# Side-chain changes in a nanobody against a RelE-family toxin

The starting design was a nanobody (VHH) modelled with its CDR3 loop lying along a strand of its target, the RelE-family toxin of a Lentilactobacillus toxin-antitoxin system.

Target sequence: MLPINPELKFVFPKPFNRLWHHLGLTDSDKSNLAAYISEYYQNAPINSRTNGFPGNLIQGTGGAIKLRFEQESSHRGKSGSYRIIYFTLVQETVYFLTIYAKKDQANLTDEQKQKIQQTIHHLRHNYRSPKE

Starting design: QGQLVESGGGLVQPGGSLRLSCADAGSTFNVLWTAWYRQAPGKERELVARIESNGGTNYADFVKGRFTISRDNAKSTLYLQMNSLKPEDTAMYYCARLDEEDDVMTLYWGQGTRVTVSA

The predicted pose of the binder on its target:
Amino acid sequence: MLPINPELKFVFPKPFNRLWHHLGLTDSDKSNLAAYISEYYQNAPINSRTNGFPGNLIQGTGGAIKLRFEQESSHRGKSGSYRIIYFTLVQETVYFLTIYAKKDQANLTDEQKQKIQQTIHHLRHNYRSPKE
Amino acid sequence: QGQLVESGGGLVQPGGSLRLSCADAGSTFNVLWTAWYRQAPGKERELVARIESNGGTNYADFVKGRFTISRDNAKSTLYLQMNSLKPEDTAMYYCARLDEEDDVMTLYWGQGTRVTVSA
């Protein structure tokens, strides 16, 4: 059973932020992403393969999840479709790994999956919150 | 733990009004937005209204102009003015806040205040 009012943390590492901004995504888009994940988690069934988090598990990564993300229309006049790669740590922490535009890439390469697997393994054993 | 405390819920007749308050004492982070959500028994929790730090607002379609979200920054208090209440508005109402510090966003919830709309 999921906690009634879980405190979720969303970690946006600097490499992810560089990609985010390079793709033209905004801080408002980032807060919309956090809101979406939070709303999904509040309503998700307990026994999902992703422990209530949205998206699909990526084989060969040790727990990475691929999430479709659609940018809302901006004053710049165009919206885009993206794939966000993230995973979850204990204590309901969402850690963002990478992002790519759907138009640029359909799936992760095997090399990307290996790097993600190594990163997840390292983080599961060594991660500490930035405030700690 | 929760630094958000809701109040103002209660029993009201259809067509009536209530004003919900959410005291947000102790926020020390950059607040990105604050919001009201609701959850009726056996139903999914859903956004009612959100107000961003710049004052921008977003309302769920079911609000249809009946509710108004506002924030008094001097009092660190979020409000929801609910008018023309209907039985389907019966739910537990939750305050939520999304903060950011460094590269981490954190979502906080209040414990909720109950609104019952019945004849």

All structures and binding effects here were computed, and none was measured. Numbering is sequential along each chain and follows no antibody scheme.

Binder residues D103, M105 and L107 formed backbone-to-backbone hydrogen bonds with target F12, F10 and L8, respectively. Nearby, binder W33, Y37, R50 and L98 met a target helix between S31 and E39, while the binder's framework residues R45 and W109 reached target N5 and Q42. Each step was compared with the reference, meaning the best design up to that point.

## Step 1: D to G at position 103

Changing D to G at position 103, in CDR3, gave a large predicted loss. Besides its backbone pairing, the aspartate had formed a salt bridge with target K14 and a hydrogen bond with target N17. The variant could not be placed reliably, perhaps because glycine made the paired segment too flexible.

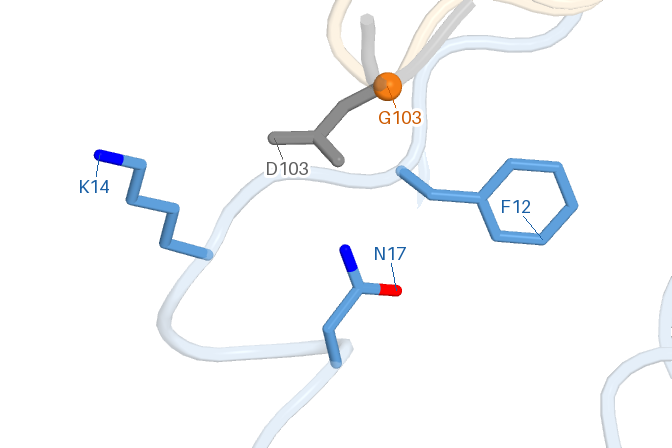
D to G at position 103, with the old side chain in gray, the new residue in orange and target F12, K14 and N17 in blue. In every panel, a dashed line is a polar contact in that particular model; the description keeps to bonds found in a majority of the models.

## Step 2: M to W at position 105

With M to W at position 105, the design ranked far worse. This CDR3 methionine had nestled between the target's strand (F10, F12) and helix (K30, S31). No dependable binding arrangement emerged, suggesting that a rigid indole could not fit where the flexible chain had.

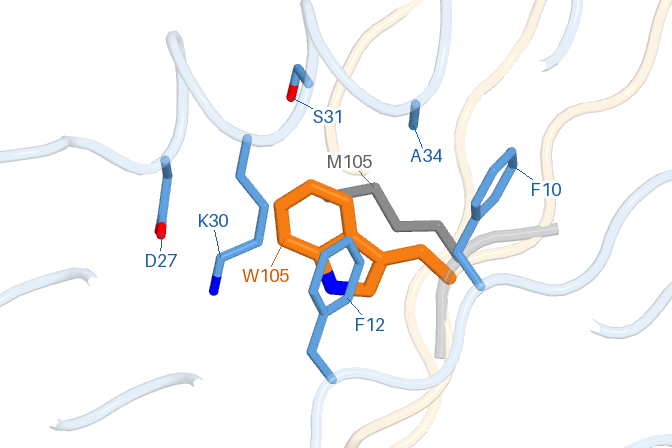
M to W at position 105, among target F10, F12, K30 and S31.

## Step 3: M to D at position 105

M to D at position 105 was expected to reduce affinity sharply. The model found no convincing complex. Aspartate would put a short, charged group against target F10 and F12, probably giving up nonpolar packing while paying to shed its water.

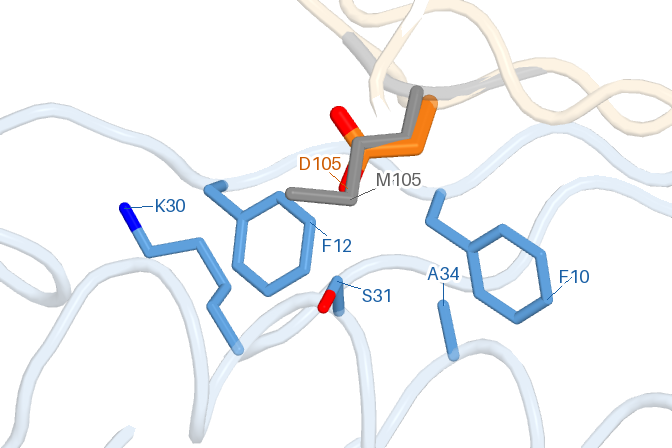
M to D at position 105, overlaid on the earlier design's pose beside target F10, F12, K30 and S31.

## Step 4: W to F at position 33

The modelled interaction got stronger with W to F at position 33, in CDR1. Tryptophan had rested on target A35, whereas phenylalanine reached both S31 and A35, although binder M105 lost its contact with target S31. The smaller ring may have sat more comfortably against the helix. This design became the reference.

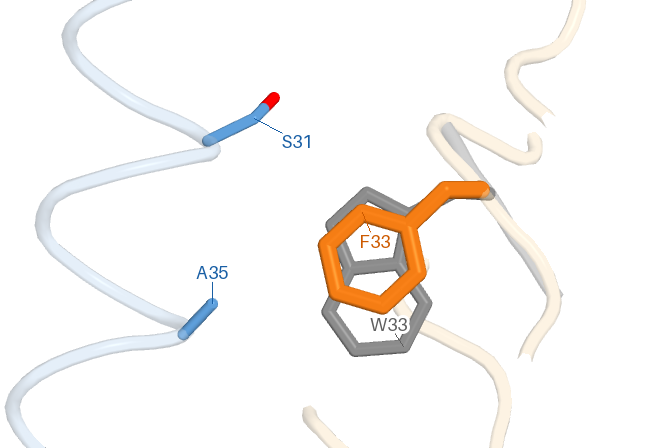
W to F at position 33, beside target S31 and A35.

## Step 5: E to Y at position 52

E to Y at position 52, in CDR2, ranked worse. The glutamate had no consistent target partner, and tyrosine added a hydrogen bond to target N32. Binder R50 also gained a salt bridge with target E39, but binder W109 lost its packing against target Q42. The new polar contacts may have come at the expense of the framework's fit.

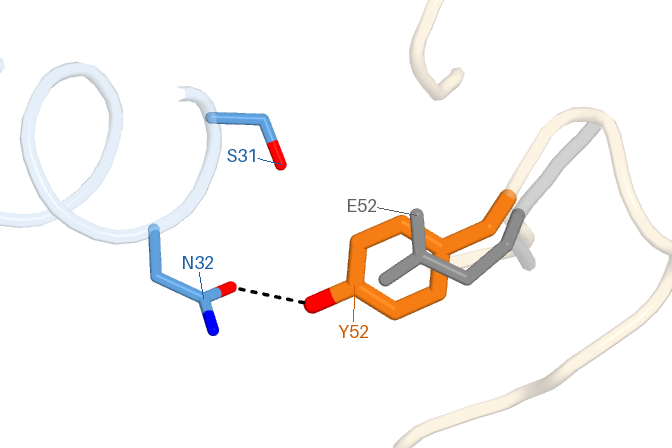
E to Y at position 52, near target S31 and N32.

## Step 6: F to A at position 33

A large predicted loss followed F to A at position 33. The ring had covered target S31 and A35, and without it the binder's placement was uncertain. A methyl group was probably too small to reach across to the helix.

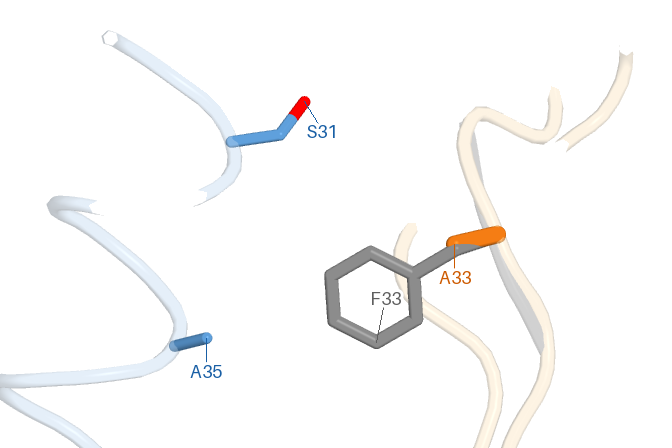
F to A at position 33, overlaid on the earlier design's pose with target S31 and A35.

## Step 7: D to F at position 103

D to F at position 103 was expected to hurt binding. Backbone pairing with target F12 survived, but the salt bridge to target K14 and the hydrogen bond to target N17 gave way to ring packing against the lysine. This step alone could not separate the cost of losing polar contacts from that of adding a bulky ring.

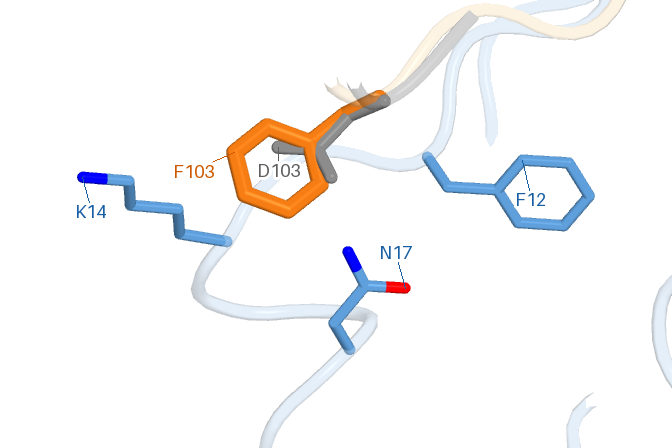
D to F at position 103, with target F12, K14 and N17.

## Step 8: L to Y at position 32

After L to Y at position 32, in CDR1, the modelled interaction was much weaker. Leucine had only grazed target S31, while tyrosine lay against target D27 and S31. In CDR3, V104 gained contact with target V11 and D103 lost its hydrogen bond to target N17. The larger residue may have shifted the binder, though these contacts do not explain so large a loss.

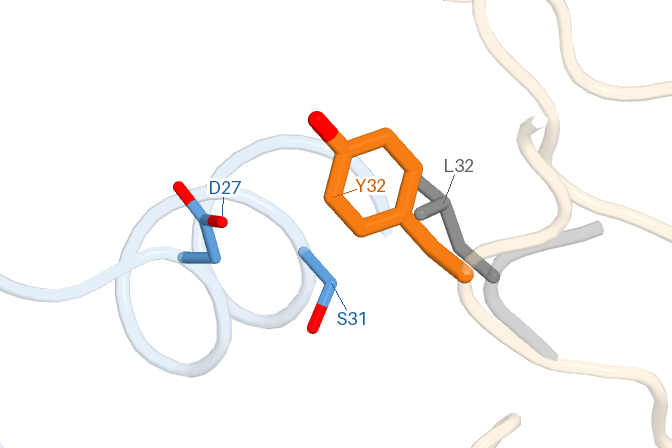
L to Y at position 32, next to target D27 and S31.

## Step 9: L to Y at position 98

L to Y at position 98, in CDR3, ranked far worse. The leucine had sat against S31 and A34 of the target helix, and the variant yielded no trustworthy pose. Such small target residues let the helix approach closely, plausibly leaving too little room for tyrosine.

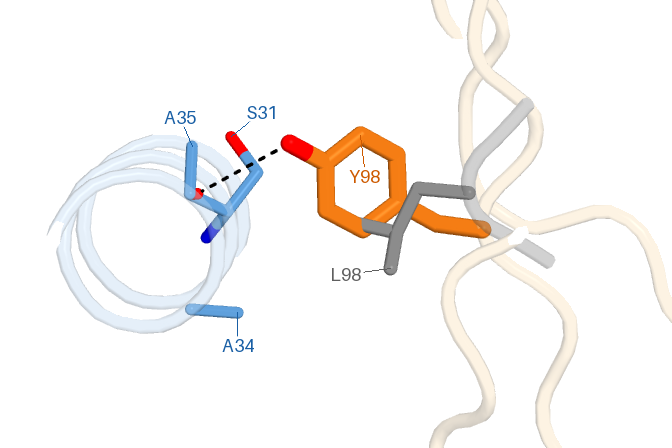
L to Y at position 98, facing target S31, A34 and A35.

## Step 10: V to I at position 104

Predicted binding was essentially unchanged by V to I at position 104. This CDR3 valine had only brushed target K9, F10 and V11. Isoleucine made fuller contact with target V11 and P130, but the added nonpolar surface brought no evident benefit, so valine stayed.

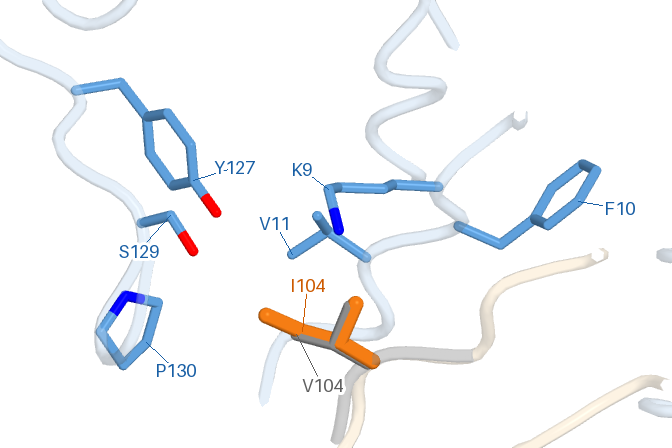
V to I at position 104, with target K9, F10, V11 and P130.

## Step 11: L to Q at position 107

L to Q at position 107, in CDR3, ranked about level with the reference. Glutamine kept the backbone bond to target L8 and reached target S38. Meanwhile, target S31 regained contact with binder M105 and lost it with binder F33. The site appeared to tolerate a polar side chain, but the change was not carried forward.

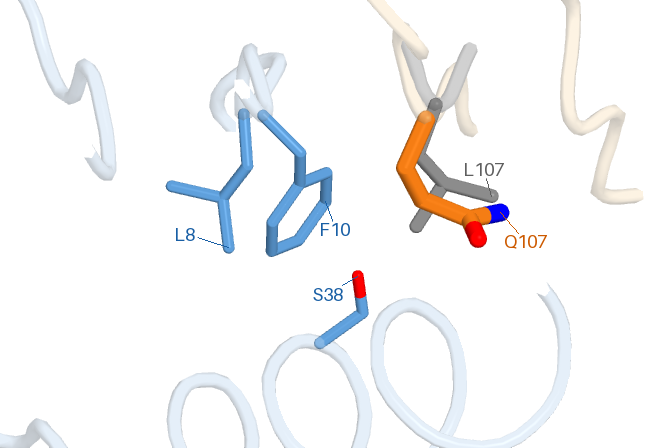
L to Q at position 107, near target L8, F10 and S38.

## Step 12: V to L at position 104

V to L at position 104 was expected to reduce affinity greatly. Leucine replaced valine's glancing contacts with packing against target K9 and P130, which does not itself explain the loss. Valine and isoleucine both branch at the beta carbon and favor extended backbones, so leucine may have supported the strand shape less well.

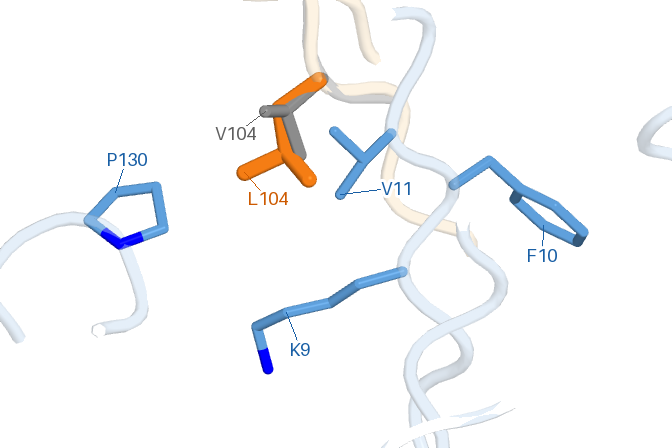
V to L at position 104, alongside target K9, F10, V11 and P130.

## Step 13: V to P at position 104

The modelled interaction got far weaker with V to P at position 104. Valine had lain lightly along target K9 to V11, between two backbone-paired binder residues, and the variant had no well-defined placement. Proline restricts the backbone and lacks an amide hydrogen, so it probably distorted this stretch.

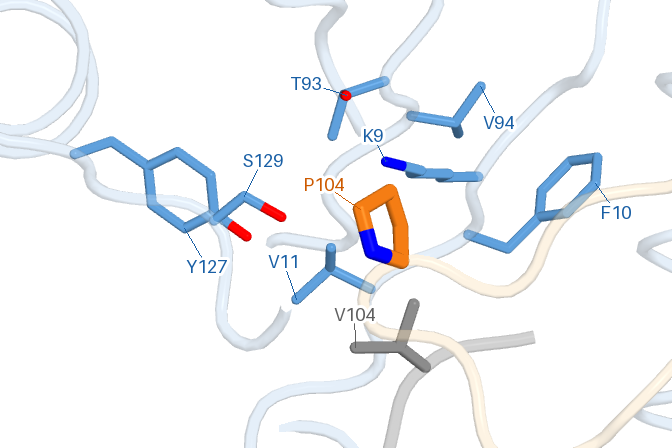
V to P at position 104, overlaid on the earlier design's pose near target K9, F10 and V11.

## Step 14: F to L at position 33

F to L at position 33 brought a large predicted loss. Where the ring had covered target S31 and A35, leucine scarcely reached S31. Binder E52 gained a hydrogen bond to target S28, and binder W109 lost its packing on target Q42. Together with the alanine result, this suggested that the site needed a flat aromatic face as well as hydrophobicity.

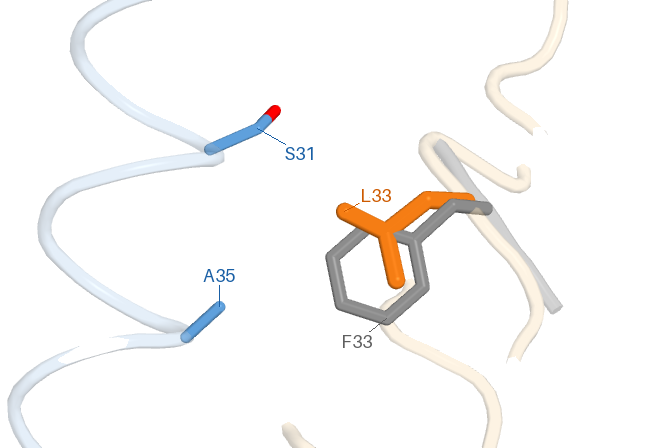
F to L at position 33, opposite target S31 and A35.

## Step 15: T to D at position 106

The design with T to D at position 106, in CDR3, ranked far worse. Threonine had made only marginal contact with target L8 and K9, and the variant could not be positioned with confidence, despite the nearby positive lysine. Aspartate's poor fit to strand conformations is one possible reason.

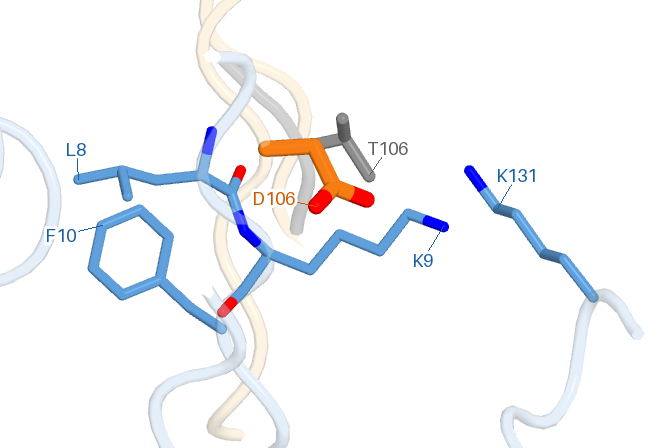
T to D at position 106, overlaid on the earlier design's pose with target L8, K9, F10 and K131.

## Step 16: D to I at position 103

D to I at position 103 left predicted affinity about the same. Isoleucine kept the backbone bond to target F12 without the polar links to target K14 and N17, so those links appeared dispensable. The losses with glycine and phenylalanine may therefore have reflected flexibility and shape, with beta-branched isoleucine suiting the strand better than either. The reference kept aspartate.

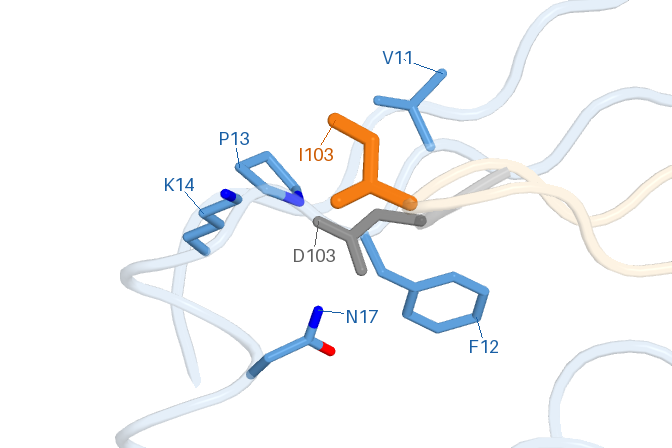
D to I at position 103, beside target F12, K14 and N17.

## Step 17: L to M at position 107

L to M at position 107 was expected to enhance affinity. Methionine preserved the backbone bond to target L8 and added packing against target S38, while binder M105 recovered its contact with target S31. Glutamine had made these same contacts without a gain, so methionine's advantage may lie in combining an unbranched reach with a nonpolar tip. The change was kept.

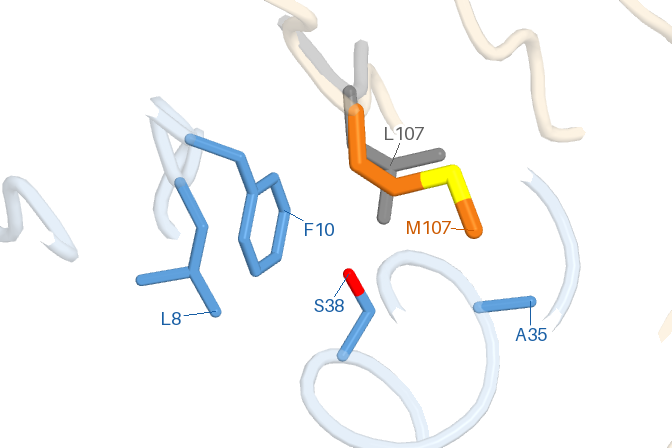
L to M at position 107, with target L8, F10, A35 and S38.

## The resulting design

The best design carried W to F at position 33 and L to M at position 107. It ranked far better than the start, and its interface was predicted with confidence.

Final sequence: QGQLVESGGGLVQPGGSLRLSCADAGSTFNVLFTAWYRQAPGKERELVARIESNGGTNYADFVKGRFTISRDNAKSTLYLQMNSLKPEDTAMYYCARLDEEDDVMTMYWGQGTRVTVSA

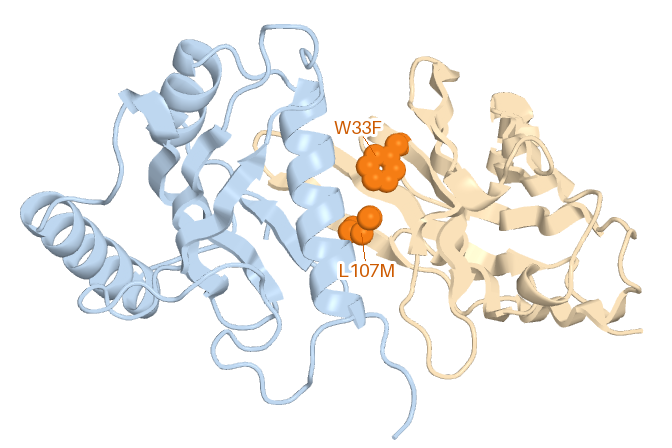
The final complex, with the target in pale blue, the binder in pale orange and the changed side chains, F33 and M107, as orange spheres.

## What this target wants from a binder

The predictions favor an extended CDR3 whose positions 103, 105 and 107 pair with the backbone of target F12, F10 and L8. Methionine suits position 105, between strand and helix, and position 107, beside target S38. Position 103 accepts aspartate or isoleucine. Beta-branched residues appear to suit the intervening sites, with valine or isoleucine at 104 and threonine at 106.

Against the target helix, they favor phenylalanine at binder position 33 and keeping leucine at 32 and 98. Binder Y37, R45, R50 and W109 contacted the target in both the starting and final designs, but were never varied.

The predictions argue against glycine or phenylalanine at 103, leucine or proline at 104, tryptophan at 105, aspartate at 105 or 106, removing the ring at 33, and tyrosine at 32, 52 or 98. Several changes that added contacts ranked worse, so the favored route is a modest adjustment of side-chain shape that leaves the strand pairing intact.